Biochemist: The target is the killer suppression protein HigA from the FCB group: MKITYKNKKLEKSLTDDKELIKTYGELAKKIKQRVKELTEADSLLVISQLPALRLHPYKGNRIGEWSIDIKENWRIIFEIAQDPIPKQDGGGVNLLLITAIEVVSVEDPH

The starting binder is a nanobody, numbered sequentially along its chain: DVQLVESGGGLVQPGGSLRLSCAASESISSFKYMAWYRQGPGEQRELVAVITSEGSAGYADSVKGRFTISRDNAKNMVYLLMSNLRPEDTAVYYCNRGSNGPWGQGTQVTVSS

Predicted complex (target, then binder):
Amino acid sequence: MKITYKNKKLEKSLTDDKELIKTYGELAKKIKQRVKELTEADSLLVISQLPALRLHPYKGNRIGEWSIDIKENWRIIFEIAQDPIPKQDGGGVNLLLITAIEVVSVEDPH
Amino acid sequence: DVQLVESGGGLVQPGGSLRLSCAASESISSFKYMAWYRQGPGEQRELVAVITSEGSAGYADSVKGRFTISRDNAKNMVYLLMSNLRPEDTAVYYCNRGSNGPWGQGTQVTVSS
């Protein structure tokens, strides 16, 4: 998929190997693997079928944000970078047509 | 691009089993994802199963516990073992790299008494 980043600092922390290691330490290898998995998948539908990633949308005050698991409680948070968002019959997101996302954070919600 | 040819479809009774094969024209060992899709009469194409280069697999809820995806990188083959088949599994089955195309001819599976 096409991957964009909310800001330059976040982009460097996820795409520059030195900054990745400096920022995330022992998680760096798994984070690099997750970013590669997102990049190499042609759609969000592929990601949704991988149990280890536990893809899900957020609700409430985080509506529009989506999450995948890195390791333990760590997550990559992103938004769909397509407007309008592709829908299927019945109004749900058409994951097969989601081909662009914007990463907004990497976080441990505790 | 790599050529992918589906085979192993046919007519089977409810409760029966089939194994679908996907033959690749070149090495699949570098492909992160291999997948099976299906399209039933008058339906949208759906992702049935995906397998990673590390051997991790994911399945649609409609086929969990009945279907098994596997890959043999040495033979450049991807398989879909289908068991306890139902009439709702009637479709043309396609393999690819987990993309929205291009699509091959597929292999027809018909589950009928």
């Amino acid at each position: 998929m096409k991957i964009t980043y909310k800001n330059k600092k976040l982009e460097k922390s996820l795409t520059d190997d030195k900054e990745l290691i400096k920022t995330y330490g022992e998680l760096a290898k798994k984070i690099k693997q997750r970013v590669k998995e997102l990049t190499e998948a042609d759609s969000l539908l592929v990601i949704s079928q991988l149990p280890a990633l536990r893809l899900h949308p957020y609700k409430g005050n985080r509506i529009g944000e989506w999450s995948i698991d890195i390791k333990e409680n760590w997550r990559i948070i992103f938004e769909i970078a397509q407007d309008p968002i592709p829908k299927q019959d019945g109004g749900g997101v058409n994951l097969l047509l989601i081909t662009a996302i914007e990463v907004v954070s990497v976080e441990d919600p505790h | 691009d790599v050529q992918l040819v589906e085979s192993g479809g046919g007519l089977v009774q409810p409760g029966g089993s089939l194994r679908l094969s996907c033959a690749a024209s070149e090495s699949i060992s570098s492909f992160k994802y291999m997948a099976w899709y299906r399209q039933g009469p008058g339906e949208q194409r759906e992702l049935v199963a995906v397998i990673t280069s590390e051997g991790s697999a994911g399945y649609a809820d409609s086929v969990k516990g009945r279907f098994t995806i596997s890959r043999d990188n040495a033979k450049n083959m991807v398989y879909l073992l289908m068991s306890n088949l139902r009439p709702e599994d009637t479709a043309v089955y396609y393999c690819n790299r987990g993309s929205n195309g291009p699509w091959g001819q597929g292999t027809q599976v018909t589950v009928s008494s």

Where is the site?

Structural biologist: It spans the target's helical residues Lys30, Gln33, Lys36, Glu37, Glu40, Val46, Ile47, Gln49, Pro51 and Ala52, plus loop residues Ala41, Asp42 and Leu50. Every structure and outcome here is computed, and none is measured. Each step is compared with the template, meaning the best design so far.

Biochemist: What does K32S in the binder's CDR1 do?

Structural biologist: The starting design has no reliable pose, so Lys32 has no assignable contacts. Predicted binding is stronger with serine, and this becomes the template. Ser32 rests against the target's Glu37 and Glu40, hydrogen bonding to Glu40 through both side chain and backbone. A short polar residue probably fits here better than a long one.

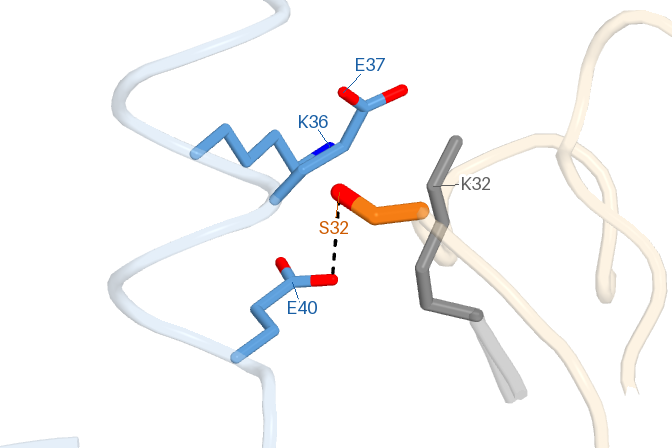
K32S near target Lys36, Glu37 and Glu40, with the old side chain gray, the new one orange and target residues blue. In every panel, a dashed line is a polar contact in that particular model; the discussion ignores those that don't recur across predictions.

Biochemist: How about S32W/T52W/Y59N/S99F?

Structural biologist: Besides changing Ser32, this replaces Thr52 and Tyr59 in CDR2, which graze the target's Leu50 and Gln49 respectively, and Ser99 in CDR3, whose backbone hydrogen bonds to target Glu40 and Asp42. Predicted binding is far weaker, with no dependable pose. The bulky newcomers may crowd the interface, but no single substitution can be blamed.

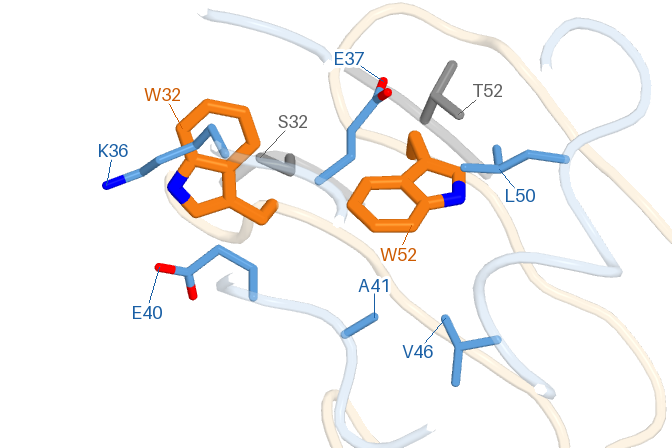
S32W and T52W with target Lys36, Glu37, Glu40, Ala41, Val46 and Leu50.

Biochemist: And S30G in CDR1?

Structural biologist: Ser30 hydrogen bonds through its backbone to the target's Lys36. Glycine gives stronger predicted binding and is carried forward. That bond survives, while the binder's Tyr33 trades hydrogen bonds to the target backbone at Glu40 and Asp42 for one at Glu37, and gains packing on Glu37 and Leu50. Binder Val50 leaves target Gln49. Glycine's flexibility may let the loop settle differently.

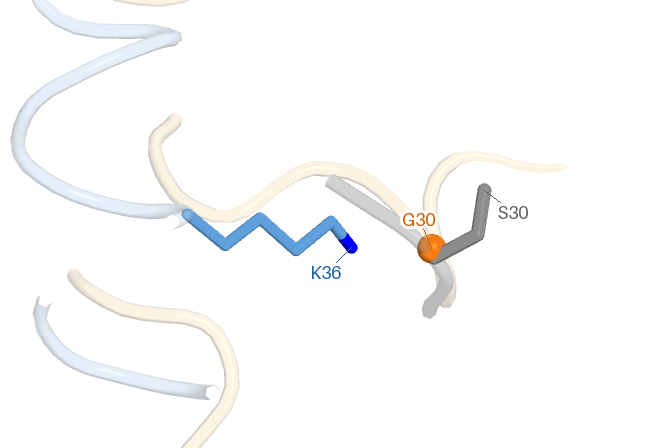
S30G beside target Lys36.

Biochemist: What happens with Y33G, in the same loop?

Structural biologist: Tyr33 lies against the target's Glu37, Glu40, Ala41, Val46 and Leu50, and hydrogen bonds to the Glu37 backbone. Without it, predicted binding is much weaker and no convincing pose remains. Glycine presumably leaves this largely nonpolar patch uncovered.

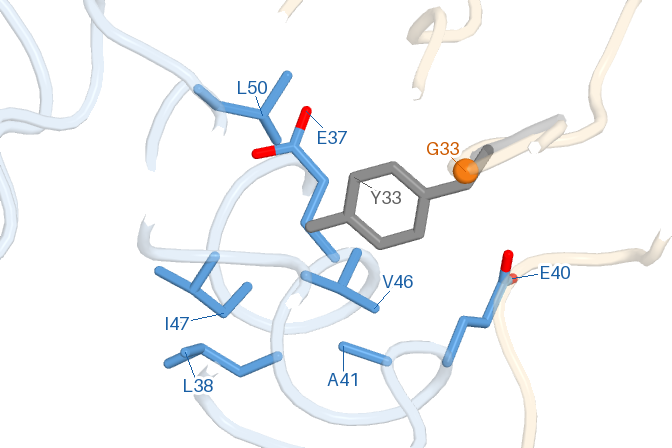
Y33G laid onto the template's pose, with target Glu37, Leu38, Glu40, Ala41, Val46, Ile47 and Leu50.

Biochemist: What about G98Y in CDR3?

Structural biologist: Gly98 makes a backbone-to-backbone hydrogen bond with the target's Asp42. Predicted binding is weaker, so glycine stays. Tyr98 only skims Glu40 and Asp42, and the backbone bond is gone. Binder Ser99 gains a hydrogen bond to Asp42, but binder Glu54 approaches the like-charged target Glu37. The ring seems to shift the binder without finding useful packing.

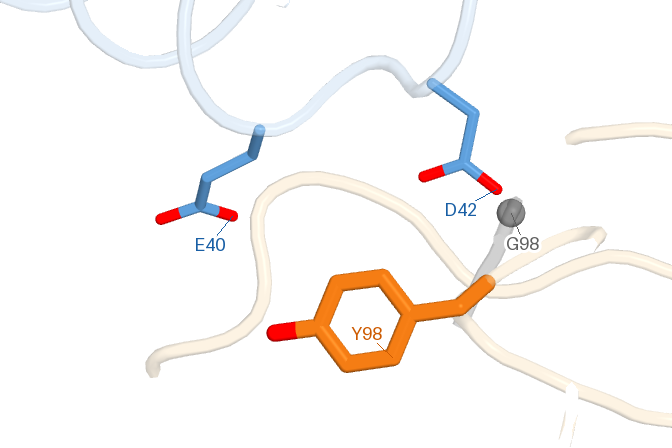
G98Y with target Glu40 and Asp42, the old binder laid onto the new pose.

Biochemist: How does Y33R fare?

Structural biologist: It replaces the ring that spans the target from Glu37 to Leu50. Predicted binding is far weaker, and the pose becomes uncertain. Despite the nearby glutamates, a flexible, charged side chain probably makes a poor cover for Ala41, Val46 and Leu50.

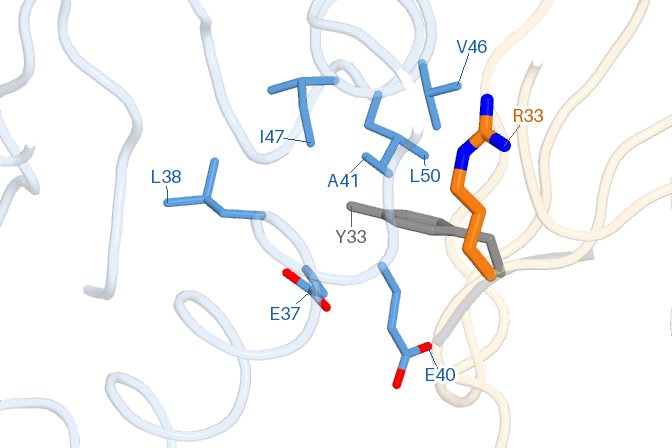
Y33R laid onto the template's pose, with target Glu37, Leu38, Glu40, Ala41, Val46, Ile47 and Leu50.

Biochemist: And R97N in CDR3?

Structural biologist: Arg97 forms a salt bridge with the target's Glu40. The substitution greatly weakens predicted binding and leaves no trustworthy pose. Asparagine has neither the charge nor the reach, which suggests that this pairing helps anchor the binder.

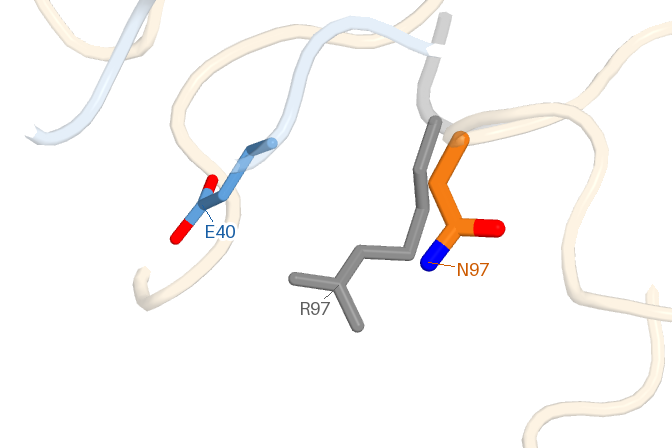
R97N with target Glu40.

Biochemist: What does Y33S give?

Structural biologist: Tyr33 offers both broad packing and a hydrogen bond to the target's Glu37 backbone. With serine, predicted binding is much weaker, again without a reliable pose. A hydroxyl on so short a side chain apparently cannot stand in for the ring.

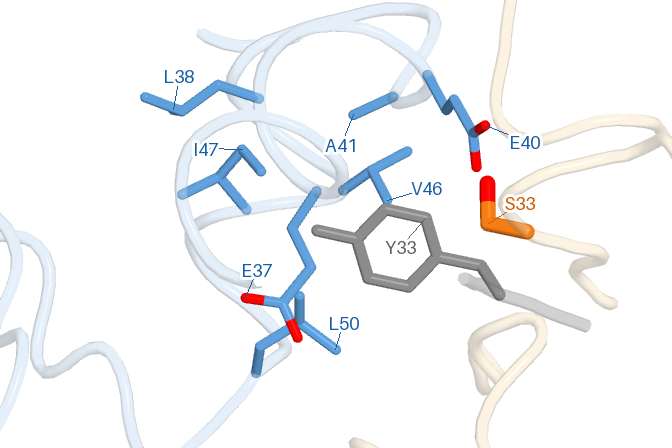
Y33S with target Glu37, Leu38, Glu40, Ala41, Val46, Ile47 and Leu50.

Biochemist: How does S32R compare?

Structural biologist: Ser32 sits against the target's Glu37 and Glu40, hydrogen bonded to the latter. Arginine makes predicted binding weaker. It keeps the packing and forms a salt bridge with Glu40, but serine's hydrogen bonds go. So do the links from binder Gly30 to target Lys36, Thr52 to Leu50 and Glu54 to Gln33. Accommodating the long side chain probably costs more than the charge pair returns.

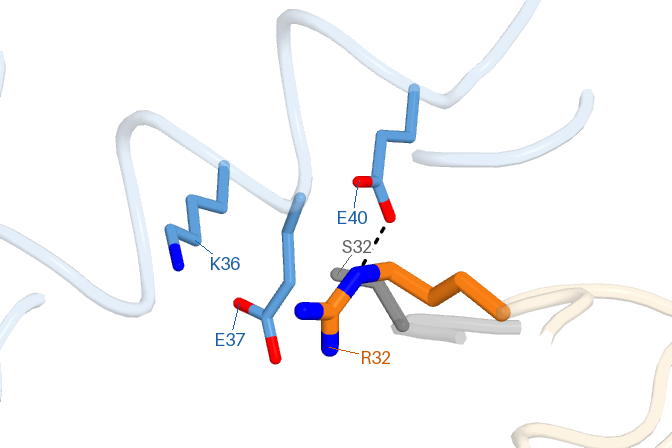
S32R with target Lys36, Glu37 and Glu40.

Biochemist: And S32P?

Structural biologist: The serine uses backbone as well as side chain to hold the target's Glu40. Predicted binding is far weaker with proline, and no clear pose emerges. Proline has no hydroxyl or backbone NH to donate, and it may also distort the loop.

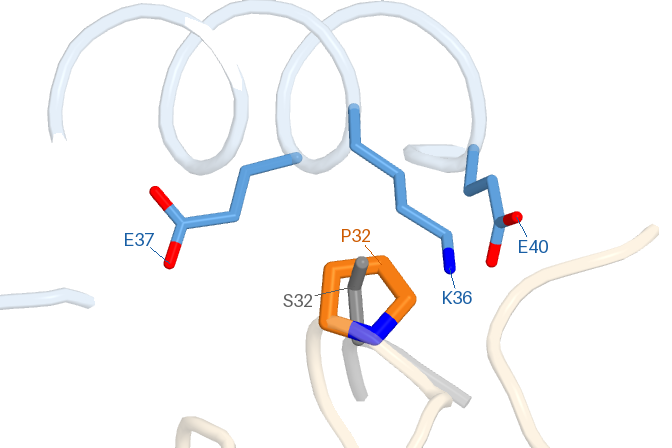
S32P with target Lys36, Glu37 and Glu40.

Biochemist: What about V50H in CDR2?

Structural biologist: The binder's Val50 leans on the target's Leu50. Histidine brings much weaker predicted binding, with no credible pose. A larger, polar ring is probably ill suited to this hydrophobic contact.

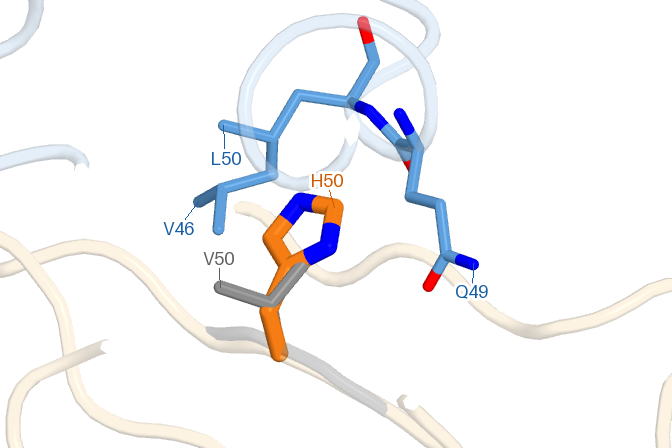
V50H laid onto the template's pose, with target Val46, Gln49 and Leu50.

Biochemist: What happens with Y33F?

Structural biologist: Tyr33 still has its packing and its hydrogen bond to the target's Glu37 backbone. Predicted binding is far stronger, and this design becomes the template. Phe33 gives up that bond and the Glu40 contact but stays against Glu37, Ala41, Val46 and Leu50. Given the glycine, arginine and serine results, the ring appears to be what counts. Burying the hydroxyl may cost more than its bond repays.

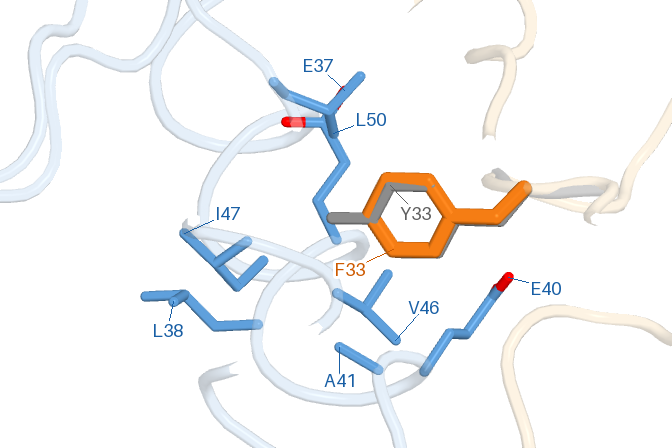
Y33F with target Glu37, Leu38, Glu40, Ala41, Val46, Ile47 and Leu50.

Biochemist: And S99G in CDR3?

Structural biologist: In this template, Ser99 only brushes the target's Asp42. Predicted binding is weaker, so serine remains. Gly99 brushes Asp42 too, while binder Asn100 swaps its backbone hydrogen bond to Asp42 for a bond to the target's Glu40 backbone. These small changes do not clearly explain the result.

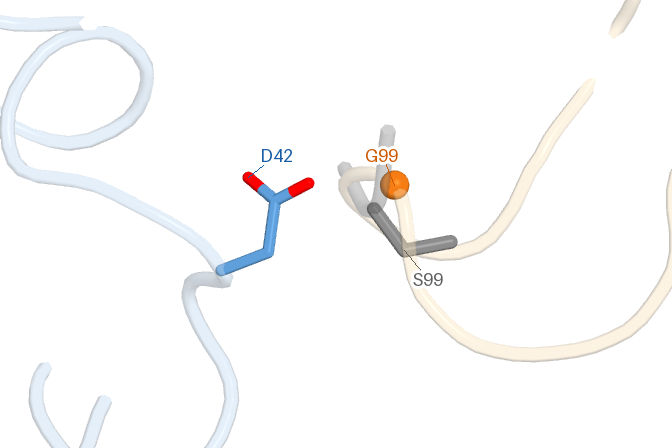
S99G beside target Asp42.

Biochemist: How does E54D/S56E/A57T/G98V do?

Structural biologist: In CDR2, Glu54 forms a salt bridge with the target's Lys30 and both packs against and hydrogen bonds to Gln33. Ser56 grazes target Leu50, and Ala57 grazes Leu50 and Pro51. In CDR3, Gly98 lightly touches target Asp42 and Val46. Together the substitutions give stronger predicted binding, and all are kept.

Asp54 retains the salt bridge and hydrogen bond, though it loses the packing and lies near the like-charged Glu37. Glu56 rests on target Ala52, and Thr57 remains peripheral. Binder Val98 and Val50 now pack against target Val46, which Phe33 leaves, and binder Asn100 loses its bond to Asp42. Added nonpolar packing may explain the gain, but no substitution is tested alone.

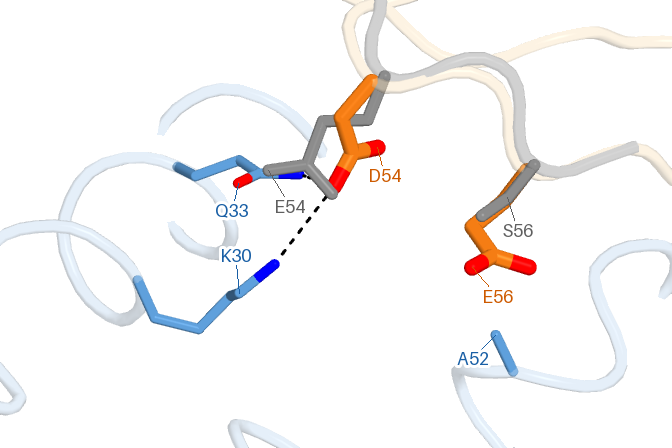
E54D and S56E with target Lys30, Gln33 and Ala52.

Biochemist: What about G58L in CDR2?

Structural biologist: Gly58 lies just within reach of the target's Gln49, Leu50 and Pro51. Leucine makes predicted binding far weaker, and the pose is no longer reliable. There may be no room for a side chain, or the binder's backbone may need glycine here.

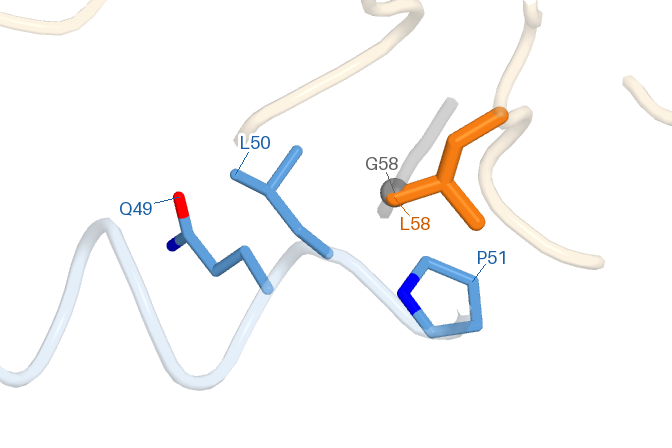
G58L with target Gln49, Leu50 and Pro51.

Biochemist: And S32G?

Structural biologist: Ser32 still nestles against the target's Glu37 and Glu40, hydrogen bonded to Glu40. Predicted binding is much weaker, so the template stands. Gly32 keeps only the backbone bond. Binder Phe33 regains target Val46 as binder Val50 loses it, and binder Glu56 gains salt bridges to target Lys30 and Arg34, without making up the difference. Smallness alone seems insufficient: serine's hydroxyl and packing probably matter.

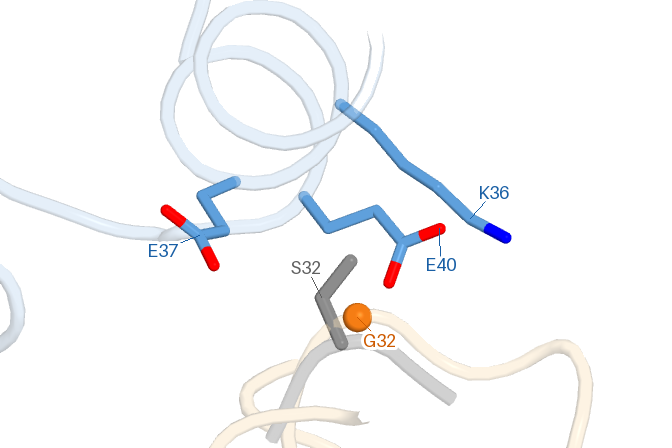
S32G with target Lys36, Glu37 and Glu40.

Biochemist: Which design is best overall?

Structural biologist: The one carrying S30G/K32S/Y33F/E54D/S56E/A57T/G98V, which has a confidently modelled interface and far stronger predicted binding than the start: DVQLVESGGGLVQPGGSLRLSCAASESISGFSFMAWYRQGPGEQRELVAVITSDGETGYADSVKGRFTISRDNAKNMVYLLMSNLRPEDTAVYYCNRVSNGPWGQGTQVTVSS

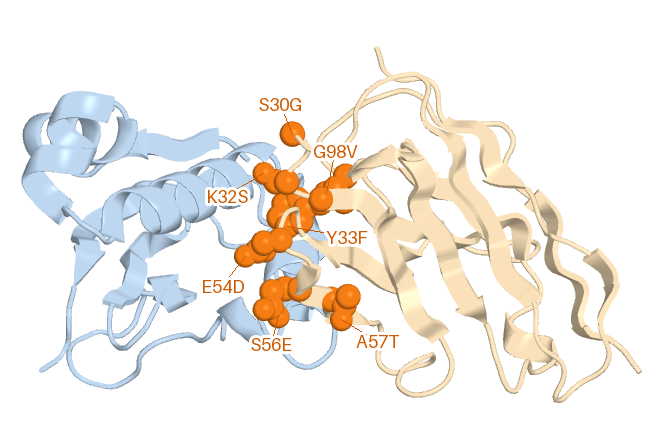
The whole final complex, with the target pale blue, the binder pale orange and side chains that differ from the start as orange spheres.

Biochemist: So what does this target want from a binder?

Structural biologist: The predictions favor an aromatic ring at binder position 33, with phenylalanine the best tried, against the target's Glu37, Ala41 and Leu50. For target Glu40, they favor a small hydrogen-bonding serine at binder position 32 and a salt bridge from Arg97. Nearby, Gly30 holds target Lys36 through its backbone.

The binder's Val50, Thr52, Val98 and framework Leu47 cover the target's hydrophobic Val46 and Leu50 between them. An acidic residue at binder position 54 pairs with target Lys30 and Gln33, and Glu56 rests on Ala52, although their separate contributions are unknown.

The predictions argue against losing the ring at binder position 33 or the arginine at 97, and against long side chains, proline or glycine at 32. They also disfavor histidine at 50, leucine at 58, tyrosine at 98 and glycine at 99. A new salt bridge is no guarantee of stronger predicted binding when other close contacts are lost along the way.